Student: A tryptophan sits among the aliphatic side chains of this mostly helical site. The target is a HEAT repeat domain-containing protein from Cyanobacteriota: MSTELIVINLLLERLQDEDSDVRRSAASALGEFGKQSRDLIPRLVQWISEHQDSEYVGGGIDVLWDLVAEG

The binder is a nanobody, starting from this sequence: DVQLVESGGGLVQPGGSLRLSCAASGFMLSRMLMSWFRQAPGKEREFIGAIHSESGETYYAVSEKGRFTISRDNSKNTLYLQMNSLRPEDTAVYYCAAFPKKHRYRTKRRFDYWGQGTLVTVSS

How should I read the comparisons?

Tutor: Every structure and every effect on binding here is computed, with no experiment behind it. Numbering runs sequentially along each chain, without an antibody scheme, so that tryptophan is target W65. Each variant is made from, and compared with, the best binder so far, called the template.

Student: Binder Y59, in CDR2, rests against target I41 and V68. Suppose I claim that Y59S makes a better binder. Do you agree?

Tutor: I disagree; it is predicted to be about equal, so the template stays. The pose shifts, with S59 meeting target V68 and G71. Binder F47 trades target V45 for I41, while binder A50 and S53 reach target V68 and W65 respectively, perhaps offsetting the lost ring.

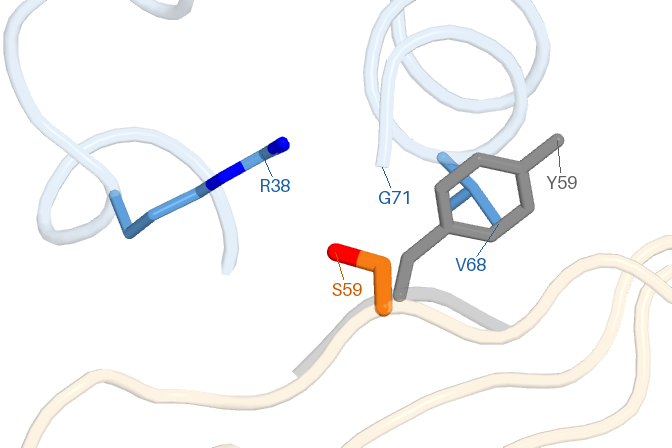
Y59S is shown with the old side chain gray, the new one orange, and target R38, V68 and G71 blue. Only one of the repeated predictions is pictured each time, with dashes for its possible hydrogen bonds; the description keeps to bonds found in a majority of the models.

Student: Binder K101, in CDR3, lies against target W65. What would you expect K101F to do to binding?

Tutor: Probably weaken it. The model cannot place this variant reliably. A flexible lysine may lie along the tryptophan in a way that a rigid ring cannot.

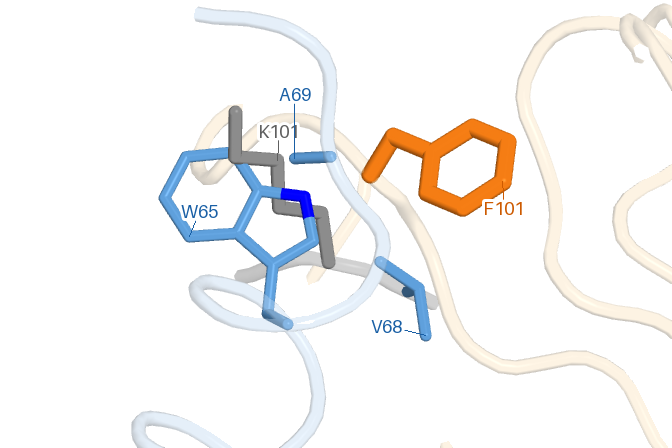
K101F is shown with target W65, V68 and A69.

Student: In CDR1, binder M32 grazes target W65 and binder L33 contacts target L64 and W65. In CDR3, P100 has a backbone hydrogen bond to that tryptophan. Does M32N/L33G/P100D tighten or loosen the modelled complex?

Tutor: It loosens it, leaving no dependable pose. Lost nonpolar surface or floppier loops could be responsible, but the three edits cannot be separated.

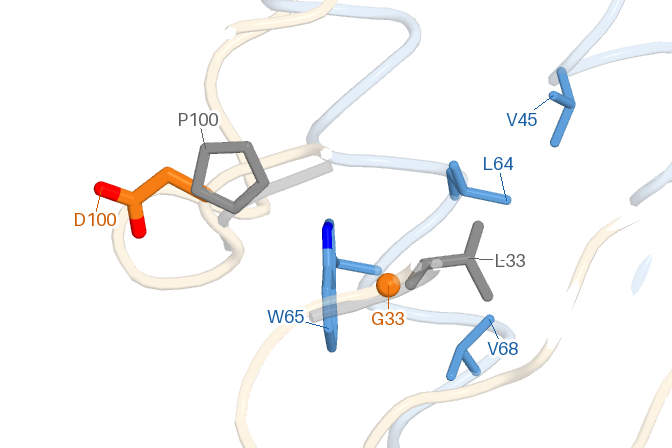
L33G and P100D are shown with target V45, L64, W65 and V68.

Student: Binder H52, in CDR2, touches target W65 and V68. What is the expected outcome of H52S?

Tutor: Probably diminished binding. The geometry is uncertain, but serine may be too short to span those two side chains.

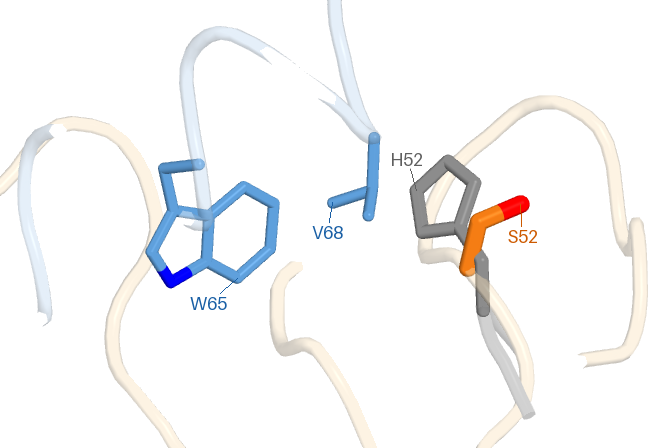
H52S is shown with target W65 and V68.

Student: Back to binder Y59, against target I41 and V68. Does Y59V push affinity up or down?

Tutor: Neither direction, by the prediction, so tyrosine stays. In a shifted pose, V59 meets target L64, W65 and V68, apparently exchanging one nonpolar patch for another.

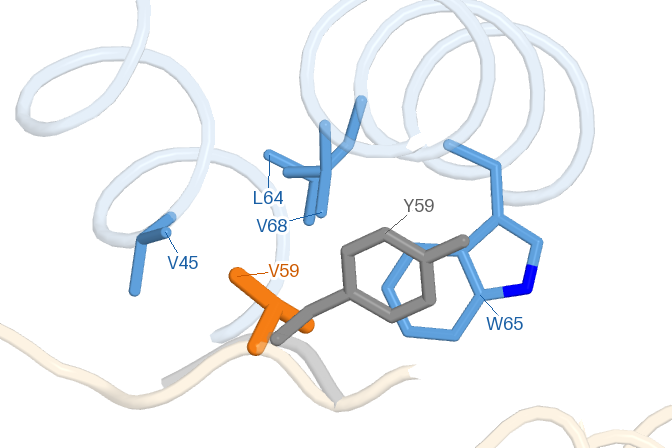
Y59V is shown with target V45, L64, W65 and V68.

Student: Binder L33 sits against target L64 and W65. Is predicted binding lower or higher after L33R?

Tutor: Lower, and no clear pose emerges. Arginine probably brings too much length and charge to a hydrophobic patch.

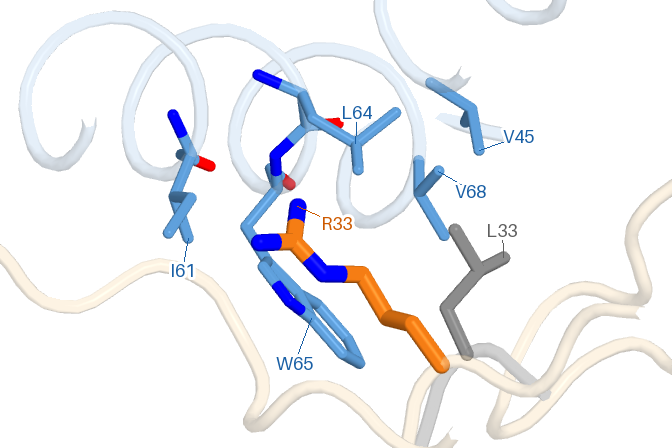
L33R is shown with target V45, I61, L64, W65 and V68.

Student: Binder R31, in CDR1, brushes target W65, and binder L33 contacts target L64 and W65. R110, in CDR3, touches target Q52 and forms a salt bridge with target D53. I claim R31Y/L33I/R110F binds better. Agree or disagree?

Tutor: Disagree; it is predicted to bind worse, with its placement unresolved. Phenylalanine cannot keep the salt bridge, though either CDR1 edit could also contribute.

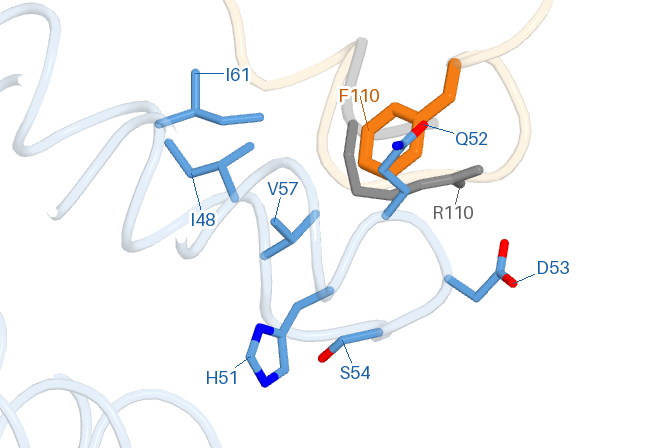
R110F is shown with target I48, Q52, D53 and neighbouring residues.

Student: Binder E57, in CDR2, has no consistent contact with the target. What should E57W do to binding, if anything?

Tutor: It is expected to weaken it. The model settles on no pose, and the contacts do not explain the loss.

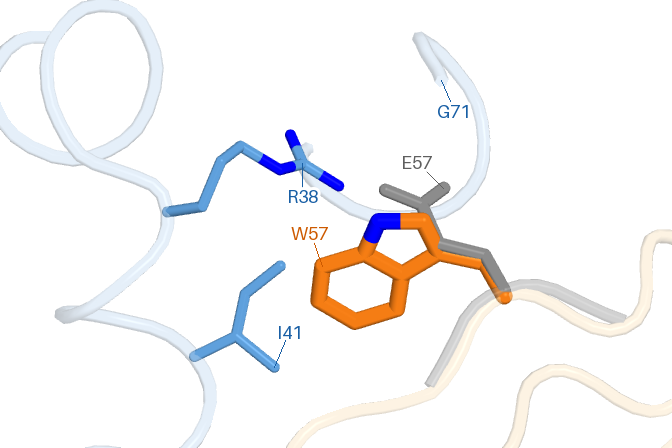
E57W is shown with target R38, I41 and G71.

Student: Binder Y59 contacts target I41 and V68. In CDR3, F99 contacts target I48 and I61 and has a backbone hydrogen bond to target W65, while binder F111 has no regular partner. Does Y59L/F99P/F111P tighten or loosen the modelled complex?

Tutor: It loosens it greatly, and no trustworthy pose remains. Two prolines might distort CDR3, and three aromatic rings disappear, so no single edit takes the blame.

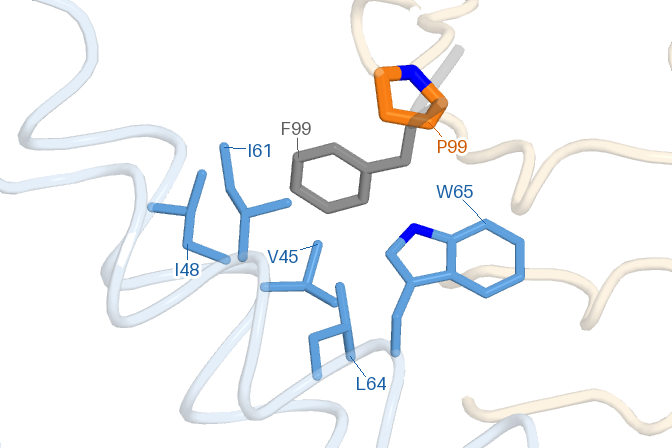
F99P is shown with target V45, I48, I61, L64 and W65.

Student: Binder D112, in CDR3, makes no lasting contact with the target. What outcome is expected from D112I?

Tutor: Much improved binding in the model, and this variant becomes the template. The pose shifts and I112 nestles against target I48, S49 and Q52. Binder F111 gains target V57, and framework W114 gains target S49. Isoleucine likely covers the end of this helix well, whereas burying aspartate would mean stripping water from a charge.

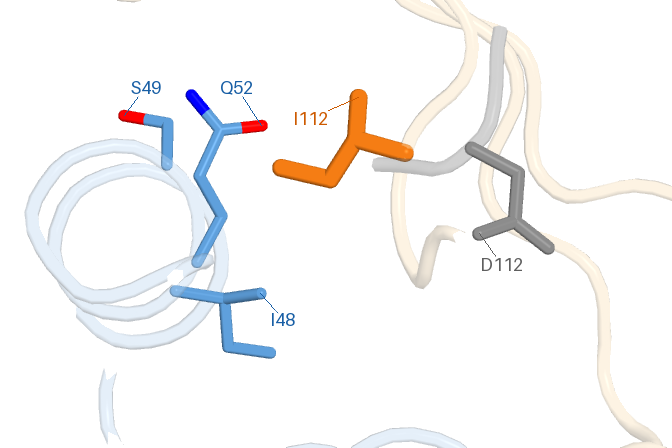
D112I is shown with target I48, S49 and Q52.

Student: In CDR3, Y105 and T107 have no stable target contacts, while F111 now touches target V57 and I61. Does Y105K/T107R/F111V move affinity up or down?

Tutor: Up, by the prediction, and all three edits join the template. V111 keeps target I61, and binder W114 gains target Q52. Binder K105 and R107 find no steady partners. Their positive charge may suit this acidic target, or valine may fit more easily, but neither effect is isolated.

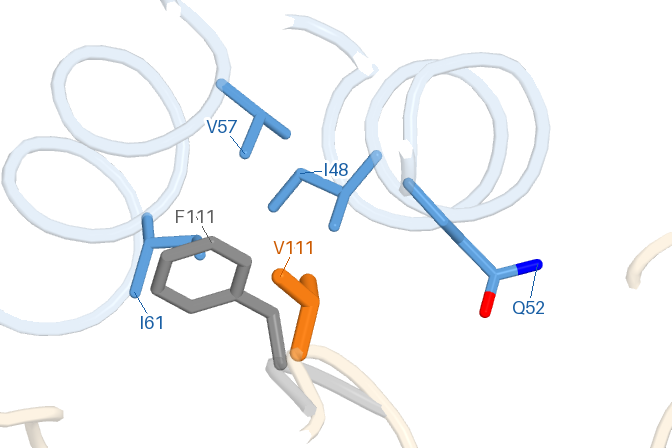
F111V is shown with target I48, Q52, V57 and I61.

Student: Binder M32 only skims target W65. Is computed binding lower or higher after M32R?

Tutor: Lower. R32 still only skims the tryptophan. Target I61 loses binder V111 but gains binder P100 and R110, and binder R106 forms a salt bridge with target D62. CDR3 seems to rearrange, though these contacts do not clearly explain the decline.

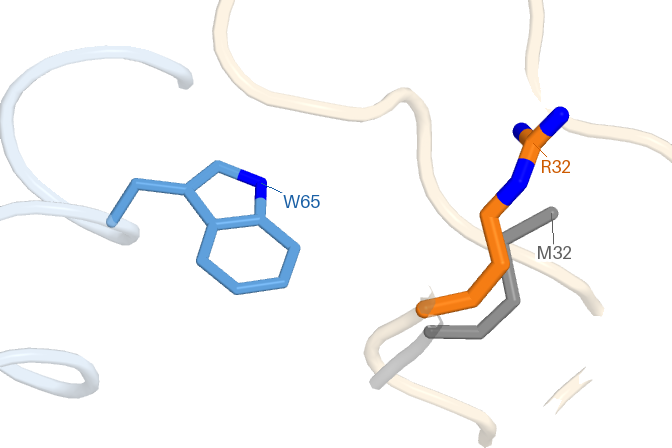
M32R is shown with target W65.

Student: Binder H52 still lies against target W65 and V68. My claim is that H52K beats the template. Do you agree?

Tutor: No; it is predicted to bind worse. K52 keeps target V68 but loses W65, although binder F99 regains its backbone hydrogen bond to that tryptophan. Together with H52S, this suggests that the flat histidine ring fits here in a way neither replacement matches.

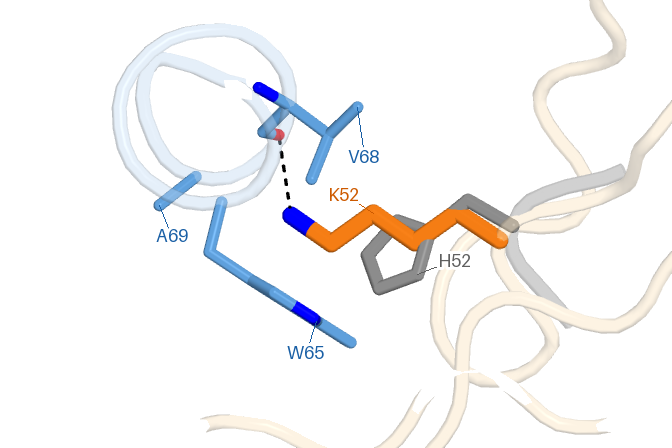
H52K is shown with target W65, V68 and A69.

Student: Binder L29, in CDR1, has no persistent target contact. What would you expect of L29S?

Tutor: Probably stronger binding, and the edit enters the template. S29 has no steady partner either, but binder R31 now leans on target W65, binder H103 hydrogen-bonds to target D62, and binder V111 reaches target Q52. Binder P100 loses its backbone bond to target W65, and binder W114 its packing against target Q52. The effect looks indirect, perhaps through how the loops settle.

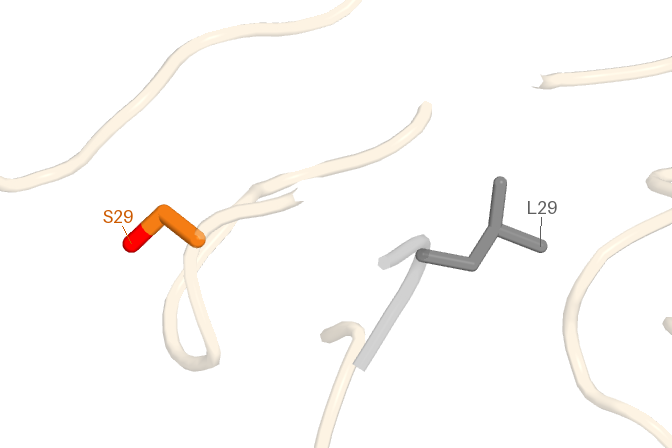
L29S is shown, with no target residue near enough to draw.

Student: In this template, binder Y59 contacts target I41 and V68 and also hydrogen-bonds to the backbone of target A69. Does Y59N tighten or loosen the modelled complex?

Tutor: It loosens it greatly. N59 retains only target I41. Binder R31 loses target W65, binder H103 loses target I61 and D62, and binder E44 comes near the like charge of target E50. Serine and valine are tolerated in the starting design, where the pose shifts, so tyrosine may matter more in this template, or asparagine may suit the spot especially poorly.

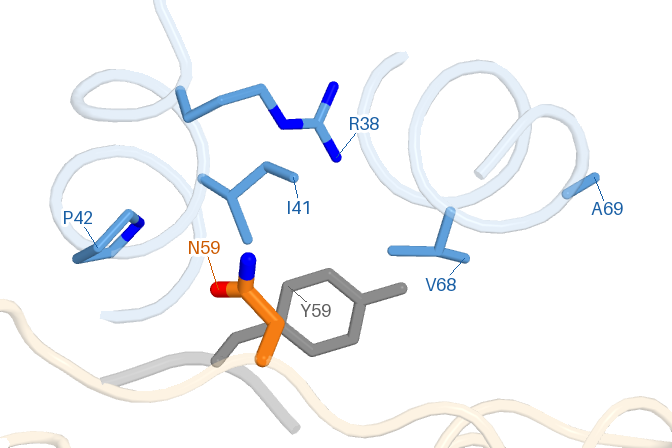
Y59N is shown with target R38, I41, P42, V68 and A69.

Student: Binder F99 now contacts target V45 and I48, binder P100 grazes target I61 and W65, and binder I112 covers target I48, S49 and Q52. What is the expected outcome of F99D/P100A/I112T?

Tutor: Probably greatly diminished binding, with no reliable pose. Putting polar side chains in place of both nonpolar ones around target I48 is a plausible cause, though each edit's share is unknown.

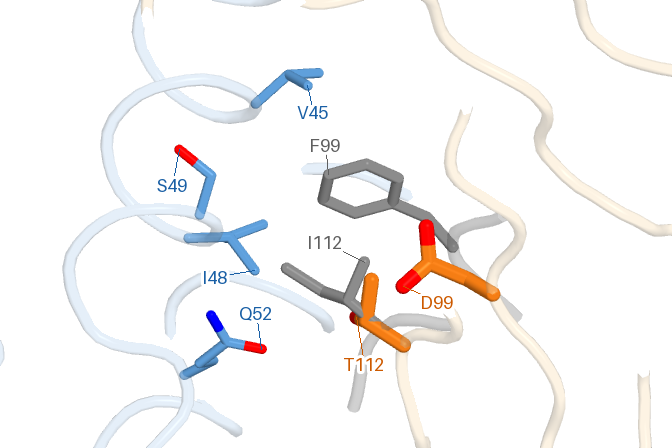
F99D and I112T are shown with target V45, I48, S49 and Q52.

Student: Binder K101 lies along target W65 and now forms a salt bridge with target E70. Does K101T send affinity up or down?

Tutor: Far down, in the prediction. The pose shifts, the salt bridge goes, and T101 hardly reaches the tryptophan. Binder R31 loses target W65, and binder R110 replaces H103 at target I61 and D62. Given K101F as well, this position probably needs both reach and positive charge.

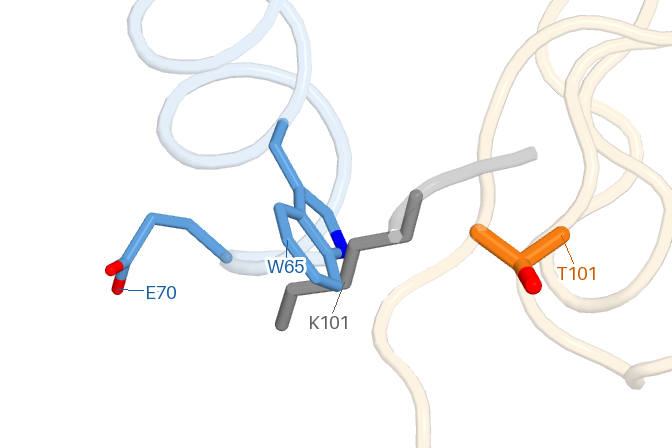
K101T is shown with target W65 and E70.

Student: Which design ranks best overall?

Tutor: The one carrying L29S/Y105K/T107R/F111V/D112I, which has a confidently modelled interface and is predicted to bind far better than the start: DVQLVESGGGLVQPGGSLRLSCAASGFMSSRMLMSWFRQAPGKEREFIGAIHSESGETYYAVSEKGRFTISRDNSKNTLYLQMNSLRPEDTAVYYCAAFPKKHRKRRKRRVIYWGQGTLVTVSS

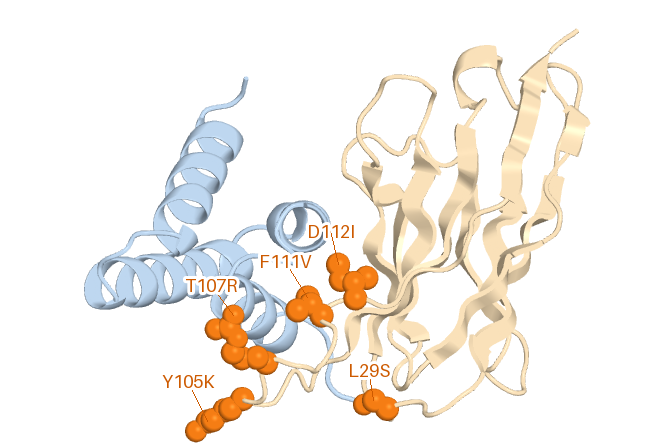
The whole final complex is shown with the target pale blue, the binder pale orange, and side chains that differ from the start as orange spheres.

Student: What does this target want from a binder?

Tutor: The predictions favor nonpolar cover for its helices. Binder I112, the clearest gain from a single edit, joins binder F99 around target I48, with binder V111 against target V57 and I61. Framework F37, F47 and W114 line the stretch from target P42 to Q52, although no variant tests them.

Around target W65, they favor leucine at binder position 33, a histidine ring at 52, and a long, positive lysine at 101 that also reaches target E70. Hydrogen bonds complete the final interface, from binder H52 and Y59 to the backbone of target A69, and from binder H103 to target D62. Away from direct contact, they favor serine at binder position 29, while K105 and R107 are supported only together with V111.

They disfavor arginine at binder position 32 or 33, tryptophan at 57, asparagine at 59, and giving up H52 or K101. They also weigh heavily against the combinations that replace hydrophobic CDR3 side chains with prolines or polar residues.